Designing an Antibody Fv Against a Nitrospinota Glutaredoxin Family Protein

How does an antibody grip a surface where charged and greasy side chains lie side by side? This site on a glutaredoxin family protein from Nitrospinota spans helix, loop and strand, and mixes acids and bases with nonpolar residues. Covering it removes water, so buried polar groups need new partners. All structures and binding effects here are model predictions, and experiments might show something different.

Target: MPITLEILTKKDCCLCDDAKIIIDRVLQDYDARLIITDIESDNDLFEQYKEKIPVLKINEAEHFVFKVHEITLRKKLDKILRQEK

Starting design: VH: EVQLQESGPSLVKPSQTLSLTCSVTGDASSIKKLSWIRKFPGNKLEYMGYIFKNGSASYHPSLKSRISITRDTSKNQHYLQLSSVTTEDTATYYCANGDFDYWGEGTLVTVSA VL: DIVLTQSPATLSVTPGDSVSLSCRASQSVFKLLHWYQQKSHESPRLLIKYAKNRVSGIPSRFSGSGSGTDFTLSINSVETEDFGMYFCQQSLFSPTTFGGGTKLEIK

Backbone model:
Amino acid sequence: MPITLEILTKKDCCLCDDAKIIIDRVLQDYDARLIITDIESDNDLFEQYKEKIPVLKINEAEHFVFKVHEITLRKKLDKILRQEK
Amino acid sequence: EVQLQESGPSLVKPSQTLSLTCSVTGDASSIKKLSWIRKFPGNKLEYMGYIFKNGSASYHPSLKSRISITRDTSKNQHYLQLSSVTTEDTATYYCANGDFDYWGEGTLVTVSA
Amino acid sequence: DIVLTQSPATLSVTPGDSVSLSCRASQSVFKLLHWYQQKSHESPRLLIKYAKNRVSGIPSRFSGSGSGTDFTLSINSVETEDFGMYFCQQSLFSPTTFGGGTKLEIK
């Protein structure tokens, strides 16, 4: 099963930019797909997440809020890949 | 430290299959993703595709019907095959790691009758 | 595919000049834009990652700036070893794409 990462983000968000850089770096080592979701594209998403970004989901579950920690992200992906064996 | 080196024929005839090898030396285990890139005459770079250590490969959509990227972990070698070549496939071919901070020296392949 | 448009196509300068090279993306790539140098008969060399982060060993005369769609590579006081091709590359969208390049040449 391919791993799907989804980052909920908006324009002019320094924490979101930092998270994207970390995700890009990790994706050079892990076979996973990234979906970028702009919360400003949907009023319900904006109201739900405007005080809670960035959010990184892994396979539809929220795993990080505000900051993505690279070592922790790698460990979470390693665990998923072990369980697929 | 990692070193990458491309090898294969420098001349291929139209309609044949271009086959190249990327040999990895040094700390080969640090290469999780190996990419193939080509540079056309006129200095245009094209990303061709990649392969992960687990064997999963992905290809540029324009090449998908003609390209195969594979590897042999016991030899630390990665392979590119491009079928049905034309003169438009003449280029310098590079392998690189996922971060593009290690590149091979490149090998010029000319497709000519 | 994301198109990266580099300008100018050619810059002719004298050593000691300062220059700026432009890369424009067809849609926002945020800060996932990287710069490479390629001298004649050499492989590409990564200079700048993530718009502004110099790679270890790259001289401080190289700097990057920008985000979104507009990016700049600056070379303060060009040295003779700096002549060659410069490429930008985006890593956000698949497939990853490169710009058409800017040739930096001696006047």

Numbering runs sequentially along each chain rather than following an antibody scheme. Binder residues are marked heavy or light; all others belong to the target. Each round mutates the current lead, initially the starting design.

1. Does heavy S56->K disrupt association with the target? Prediction: yes, association is weakened. In CDR-H2, the serine hydrogen bonds to the target's loop residue D31, while the lysine lies against D31 and forms a salt bridge. Opposite charges look attractive, but an exposed ion pair may not repay the cost of restraining and partly dehydrating a long side chain. Serine stays.

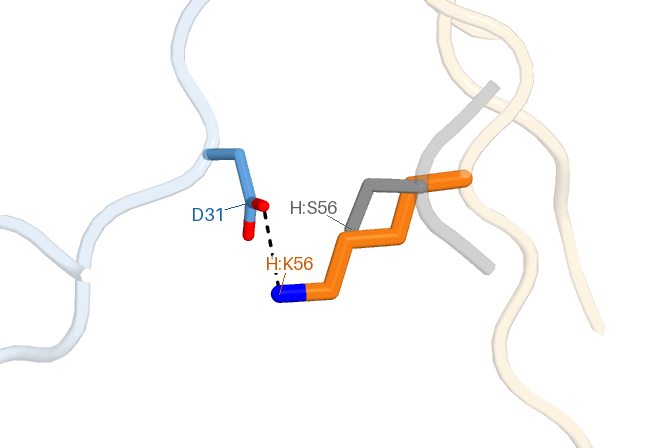
Heavy S56->K beside target D31, with the old side chain gray, the new one orange and target residues blue. The close-ups each come from a single predicted structure, whose polar contacts are dashed; the description keeps to bonds found in a majority of the models.

2. Is the variant with heavy Y50->W, heavy S56->T, light F30->Y and light Y50->L better, worse or tied? Prediction: far worse, so all are dropped. In the lead, heavy Y50 grazes D31 and heavy S56 bonds to it. Light F30, in CDR-L1, rests against K20 and I36. Light Y50, in CDR-L2, covers I21 and D24 and hydrogen bonds to D24 and the R25 backbone. Leucine's side chain cannot make such bonds, a plausible cost, but the variant has no reliable modelled placement and no single mutation can be blamed.

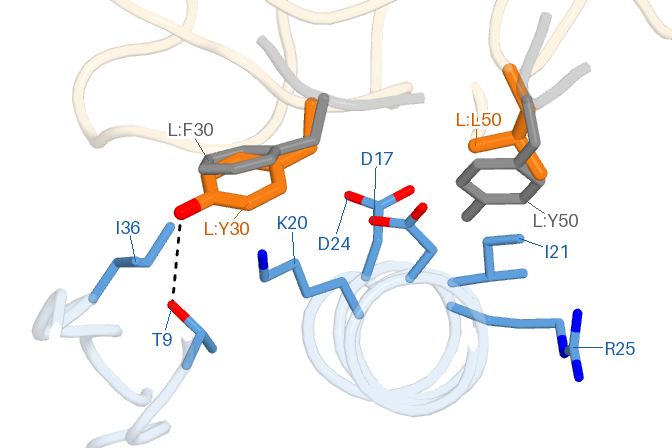
Light F30->Y and light Y50->L, with target residues including K20, I21, D24, R25 and I36.

3. Say we introduce heavy K32->Y, heavy K53->R, heavy G55->R and light V29->I: gain, loss or no real change in binding? Prediction: loss, and the lead stands. Only heavy position 32, in CDR-H1, steadily touches the target, meeting D29 as either residue. Removing a positive charge beside that acid may hurt, though the other mutations could alter loop shape.

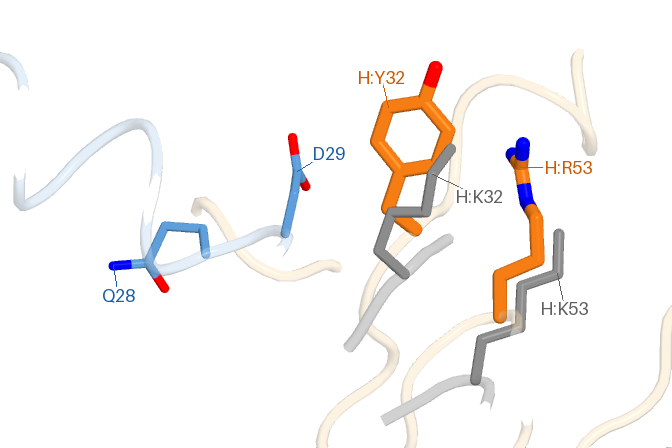
Heavy K32->Y and heavy K53->R, with target Q28 and D29.

4. Which binds more strongly, heavy S58->A or the current lead? Prediction: neither; they look about equivalent. This CDR-H2 position makes no lasting target contact as serine or alanine, so the hydroxyl seems dispensable. The lead keeps its serine.

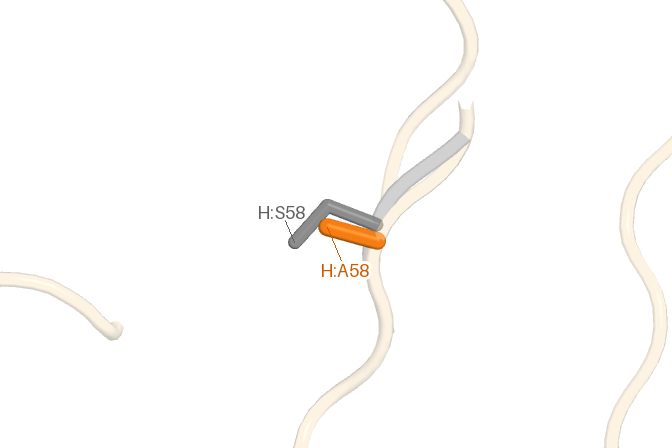
Heavy S58->A, with no target residue close enough to be drawn.

5. Can we order heavy F52->Y with light Y50->S without worrying about losing binding? Prediction: no, binding likely drops sharply. In the lead, heavy F52 of CDR-H2 lies across D29, Y30 and D31. Tyrosine adds a hydroxyl that needs room, while serine at light 50 removes the ring covering I21 and D24. Either could matter, and the model cannot place the variant with confidence. Neither is kept.

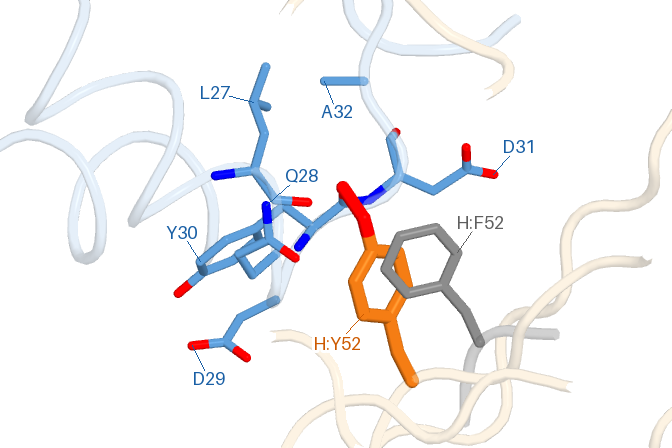
Heavy F52->Y by the target stretch from L27 to A32.

6. Do light F30->G and light S91->I disrupt association? Prediction: yes, it weakens, and both are discarded. Glycine gives up the ring's contact with K20 and I36 and merely brushes D17. In CDR-L3, position 91 trades its hydrogen bond to D24 for one from its backbone to K20. Light L32 and light Y50 also lose interactions with D24, as heavy K33 does with Q28. New heavy-chain contacts, including a salt bridge from heavy K32 to D29, apparently cannot compensate.

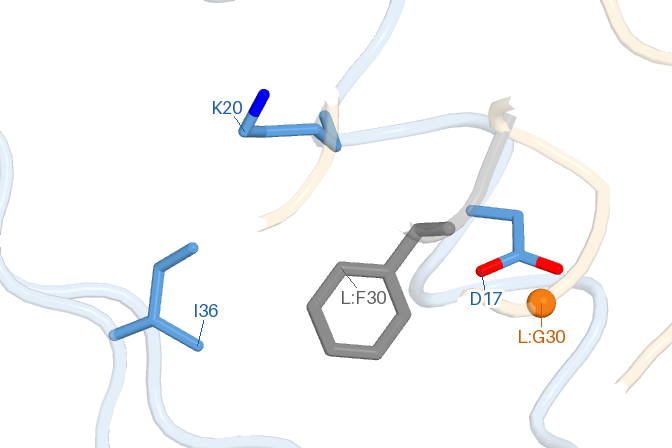
Light F30->G, with target D17, K20 and I36.

7. How would you tag heavy K33->R with light L32->M: better, worse or tie? Prediction: much worse, so the lead is unchanged. Heavy K33, in CDR-H1, hydrogen bonds to Q28, and light L32, in CDR-L1, nestles against K20 and D24. Both swaps look conservative, yet a broader charged tip or a longer, unbranched chain may fit poorly. No trustworthy complex emerges to distinguish them.

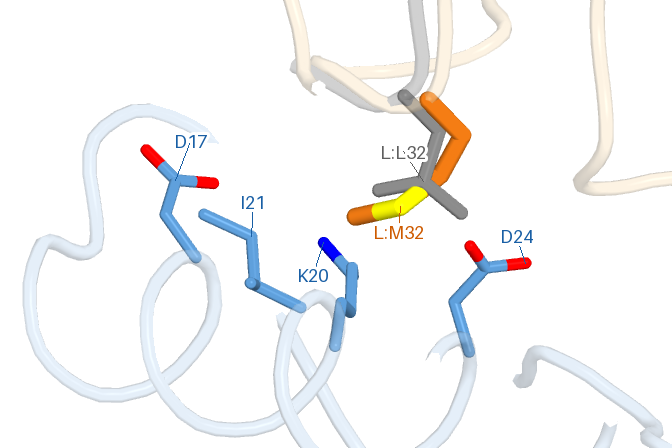
Light L32->M, with target D17, K20, I21 and D24.

8. Suppose we engineer in heavy D99->G and light K52->S: gain, loss or no real change? Prediction: gain, and this becomes the current lead. In CDR-H3, the aspartate lay against Q28, which glycine only skims. Light 52, in CDR-L2, has no steady contact either way. Heavy K33 loses its bond to Q28 and light K31 loosens from D17, so the contacts do not explain the improvement. Removing an acid near an acidic surface may help, but neither mutation is tested alone.

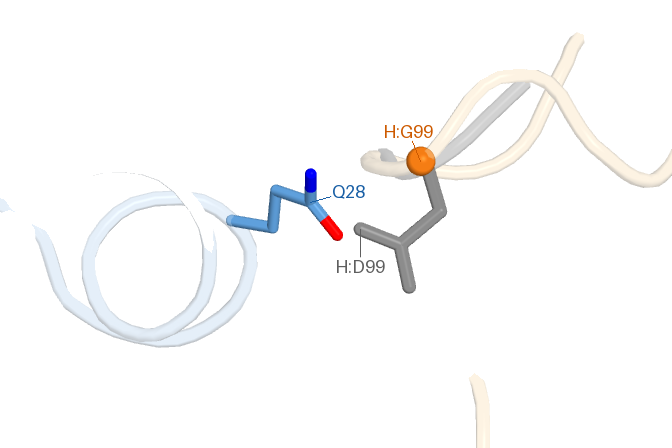
Heavy D99->G beside target Q28.

9. Rank heavy K32->Y, now by itself, against the current lead: which binds more strongly? Prediction: the lead does, so lysine stays. Both side chains lie against D29, but only lysine offers a complementary charge. That is the likeliest explanation, and it may account for some of round 3 too.

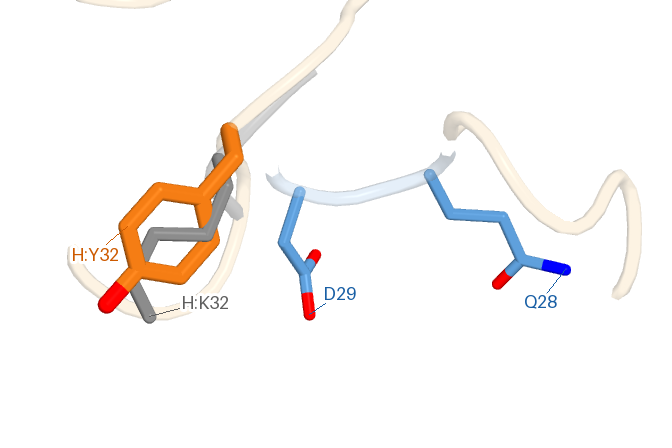
Heavy K32->Y, with target Q28 and D29.

10. Is it safe to order heavy G99->S with light F30->Y? Prediction: yes, binding should hold about steady. Serine skims Q28 as glycine did, and tyrosine preserves the ring contact with K20 and I36. Heavy K33 regains its bond to Q28, while light L32 slips off K20. Both mutations seem tolerated, though their effects could cancel, and neither is adopted.

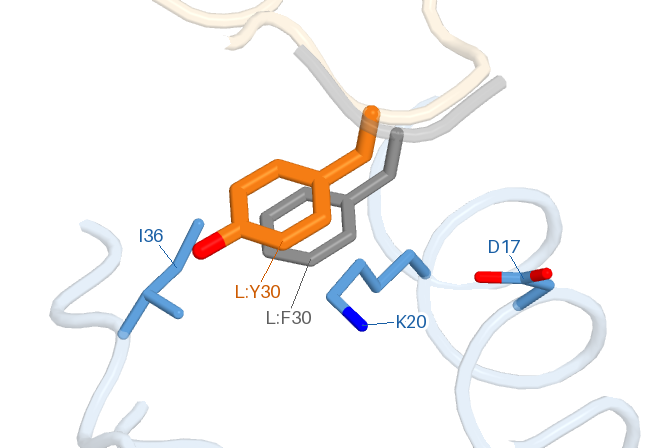
Light F30->Y, with target D17, K20 and I36.

11. Does light L92->I disrupt association? Prediction: no, association is promoted, and the mutation joins the lead. Both isomers touch the target's strand residue I36, but now the neighboring light F93 reaches it too. Branching closer to the backbone may settle CDR-L3 so that it covers more of this nonpolar patch.

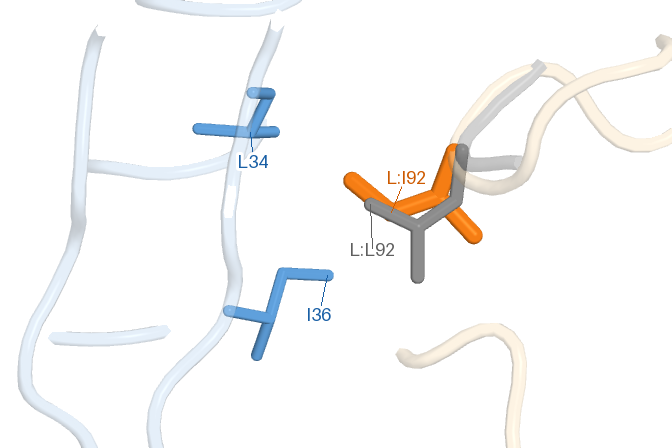
Light L92->I, with target L34 and I36.

12. Better, worse or tie for heavy S56->G, heavy G98->R, light Y50->H and light S91->Y? Prediction: far worse, and none is retained. Glycine forfeits the bond to D31, and arginine in CDR-H3 only grazes Q28, like its predecessor. Histidine keeps the I21 contact and the D24 bond but loses the lead's bonds to Q28 and the R25 backbone. Tyrosine at light 91 leans on D24 and bonds to Q28 instead, while light I92 shifts from I36 to L34. Lost bonds and crowding may both contribute.

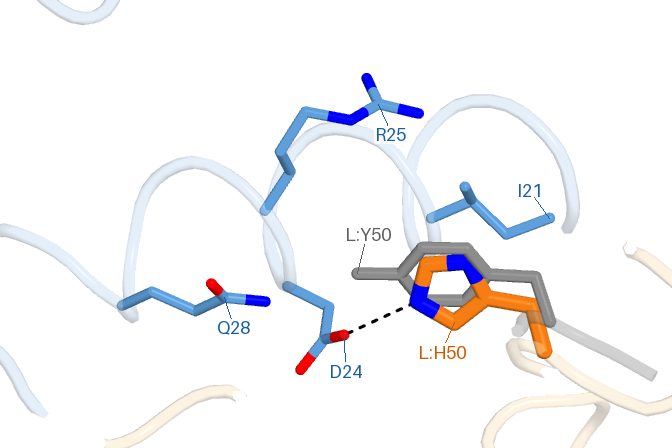
Light Y50->H, with target I21, D24, R25 and Q28.

13. Say we make heavy N54->Y, heavy S56->N, light K31->R and light Y50->W: gain, loss or no real change? Prediction: gain, and all are carried forward. In CDR-H2, position 54 goes from brushing D31 to resting on L81, and asparagine at 56 maintains the D31 bond. Light 31 stays marginal. Tryptophan covers I21 and R25 and still hydrogen bonds to D24, though the bonds to Q28 and the R25 backbone disappear. Heavy K33 now meets D29 and bonds to the L27 and Y30 backbones, while heavy F52 leaves D29. Wider nonpolar coverage with both acids still partnered may explain the gain, but the credit cannot be divided.

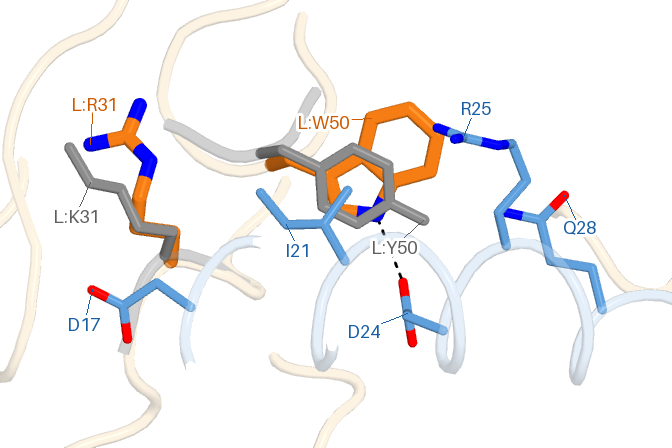
Light Y50->W and light K31->R, with target D17, I21, D24, R25 and Q28.

14. Which binds more strongly, light F30->L or the current lead? Prediction: the lead, by a wide margin, so phenylalanine stays. Leucine still touches K20 but no longer reaches I36, and light L32 loses K20. Since tyrosine kept both of the ring's contacts and glycine kept neither, this position seems to need an aromatic ring's reach.

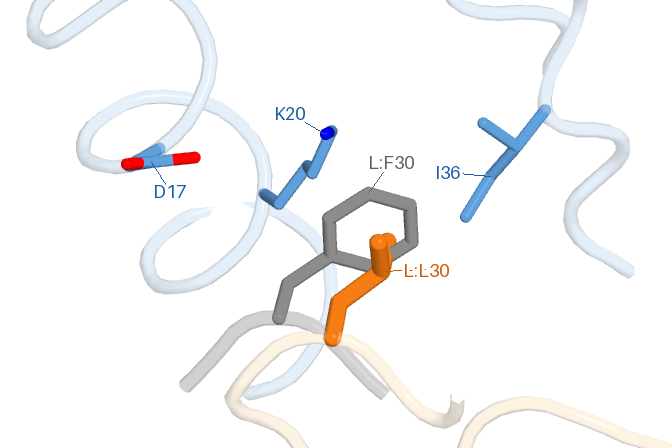
Light F30->L, with target D17, K20 and I36.

15. Can we order heavy F52->R with light L32->G and expect to keep binding? Prediction: no, it likely falls steeply, and both are rejected. In the lead, heavy F52 sits against Y30, D31 and L81, and light L32 against K20, I21 and D24. Arginine brings charge to a partly greasy patch, and glycine probably leaves a gap. The model finds no dependable binding arrangement, so these remain inferences.

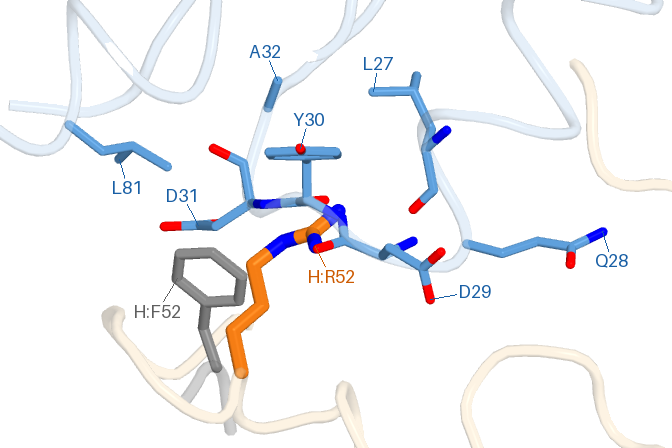
Heavy F52->R overlaid on the lead's pose, with target residues including Y30, D31 and L81.

The best design is the lead from round 13, which has a confidently modelled interface and is predicted to bind far better than the start. It carries heavy N54->Y, S56->N and D99->G, plus light K31->R, Y50->W, K52->S and L92->I.

Final design: VH: EVQLQESGPSLVKPSQTLSLTCSVTGDASSIKKLSWIRKFPGNKLEYMGYIFKYGNASYHPSLKSRISITRDTSKNQHYLQLSSVTTEDTATYYCANGGFDYWGEGTLVTVSA VL: DIVLTQSPATLSVTPGDSVSLSCRASQSVFRLLHWYQQKSHESPRLLIKWASNRVSGIPSRFSGSGSGTDFTLSINSVETEDFGMYFCQQSIFSPTTFGGGTKLEIK

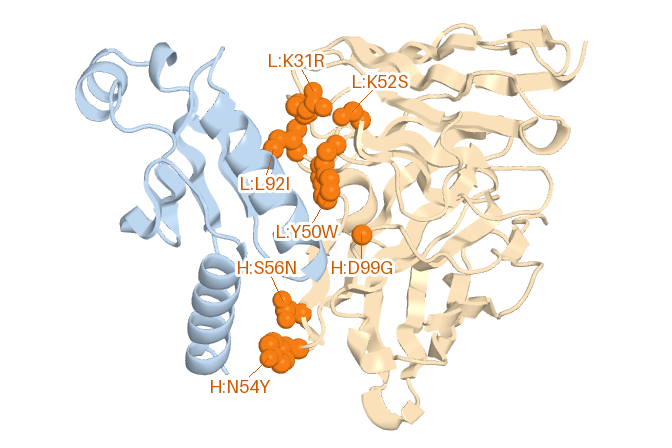
The final complex, with the target pale blue, the binder pale orange and side chains that differ from the start as orange spheres.

So what does this target want? Along its helix and strand, the predictions favor an aromatic ring at light 30 spanning K20 and I36, with light I92 and F93 also covering I36. They favor leucine at light 32 and, at light 50, a large ring over I21 that can donate a hydrogen bond to D24, joined in that bonding by the small light S91.

Around the target's loop, they favor heavy K32 beside D29, heavy K33 bonding to the backbone, and aromatic heavy F52 and Y54 against L81. Neutral donors, heavy Y50 and N56, serve D31, and a small uncharged residue appears to suit heavy 99.

The predictions argue against lysine at heavy 56, tyrosine at heavy 32 and leucine at light 30. With less certainty, because those mutations came in groups, they also discourage shrinking light 50, enlarging light 91, or replacing heavy K33, heavy F52 or light L32.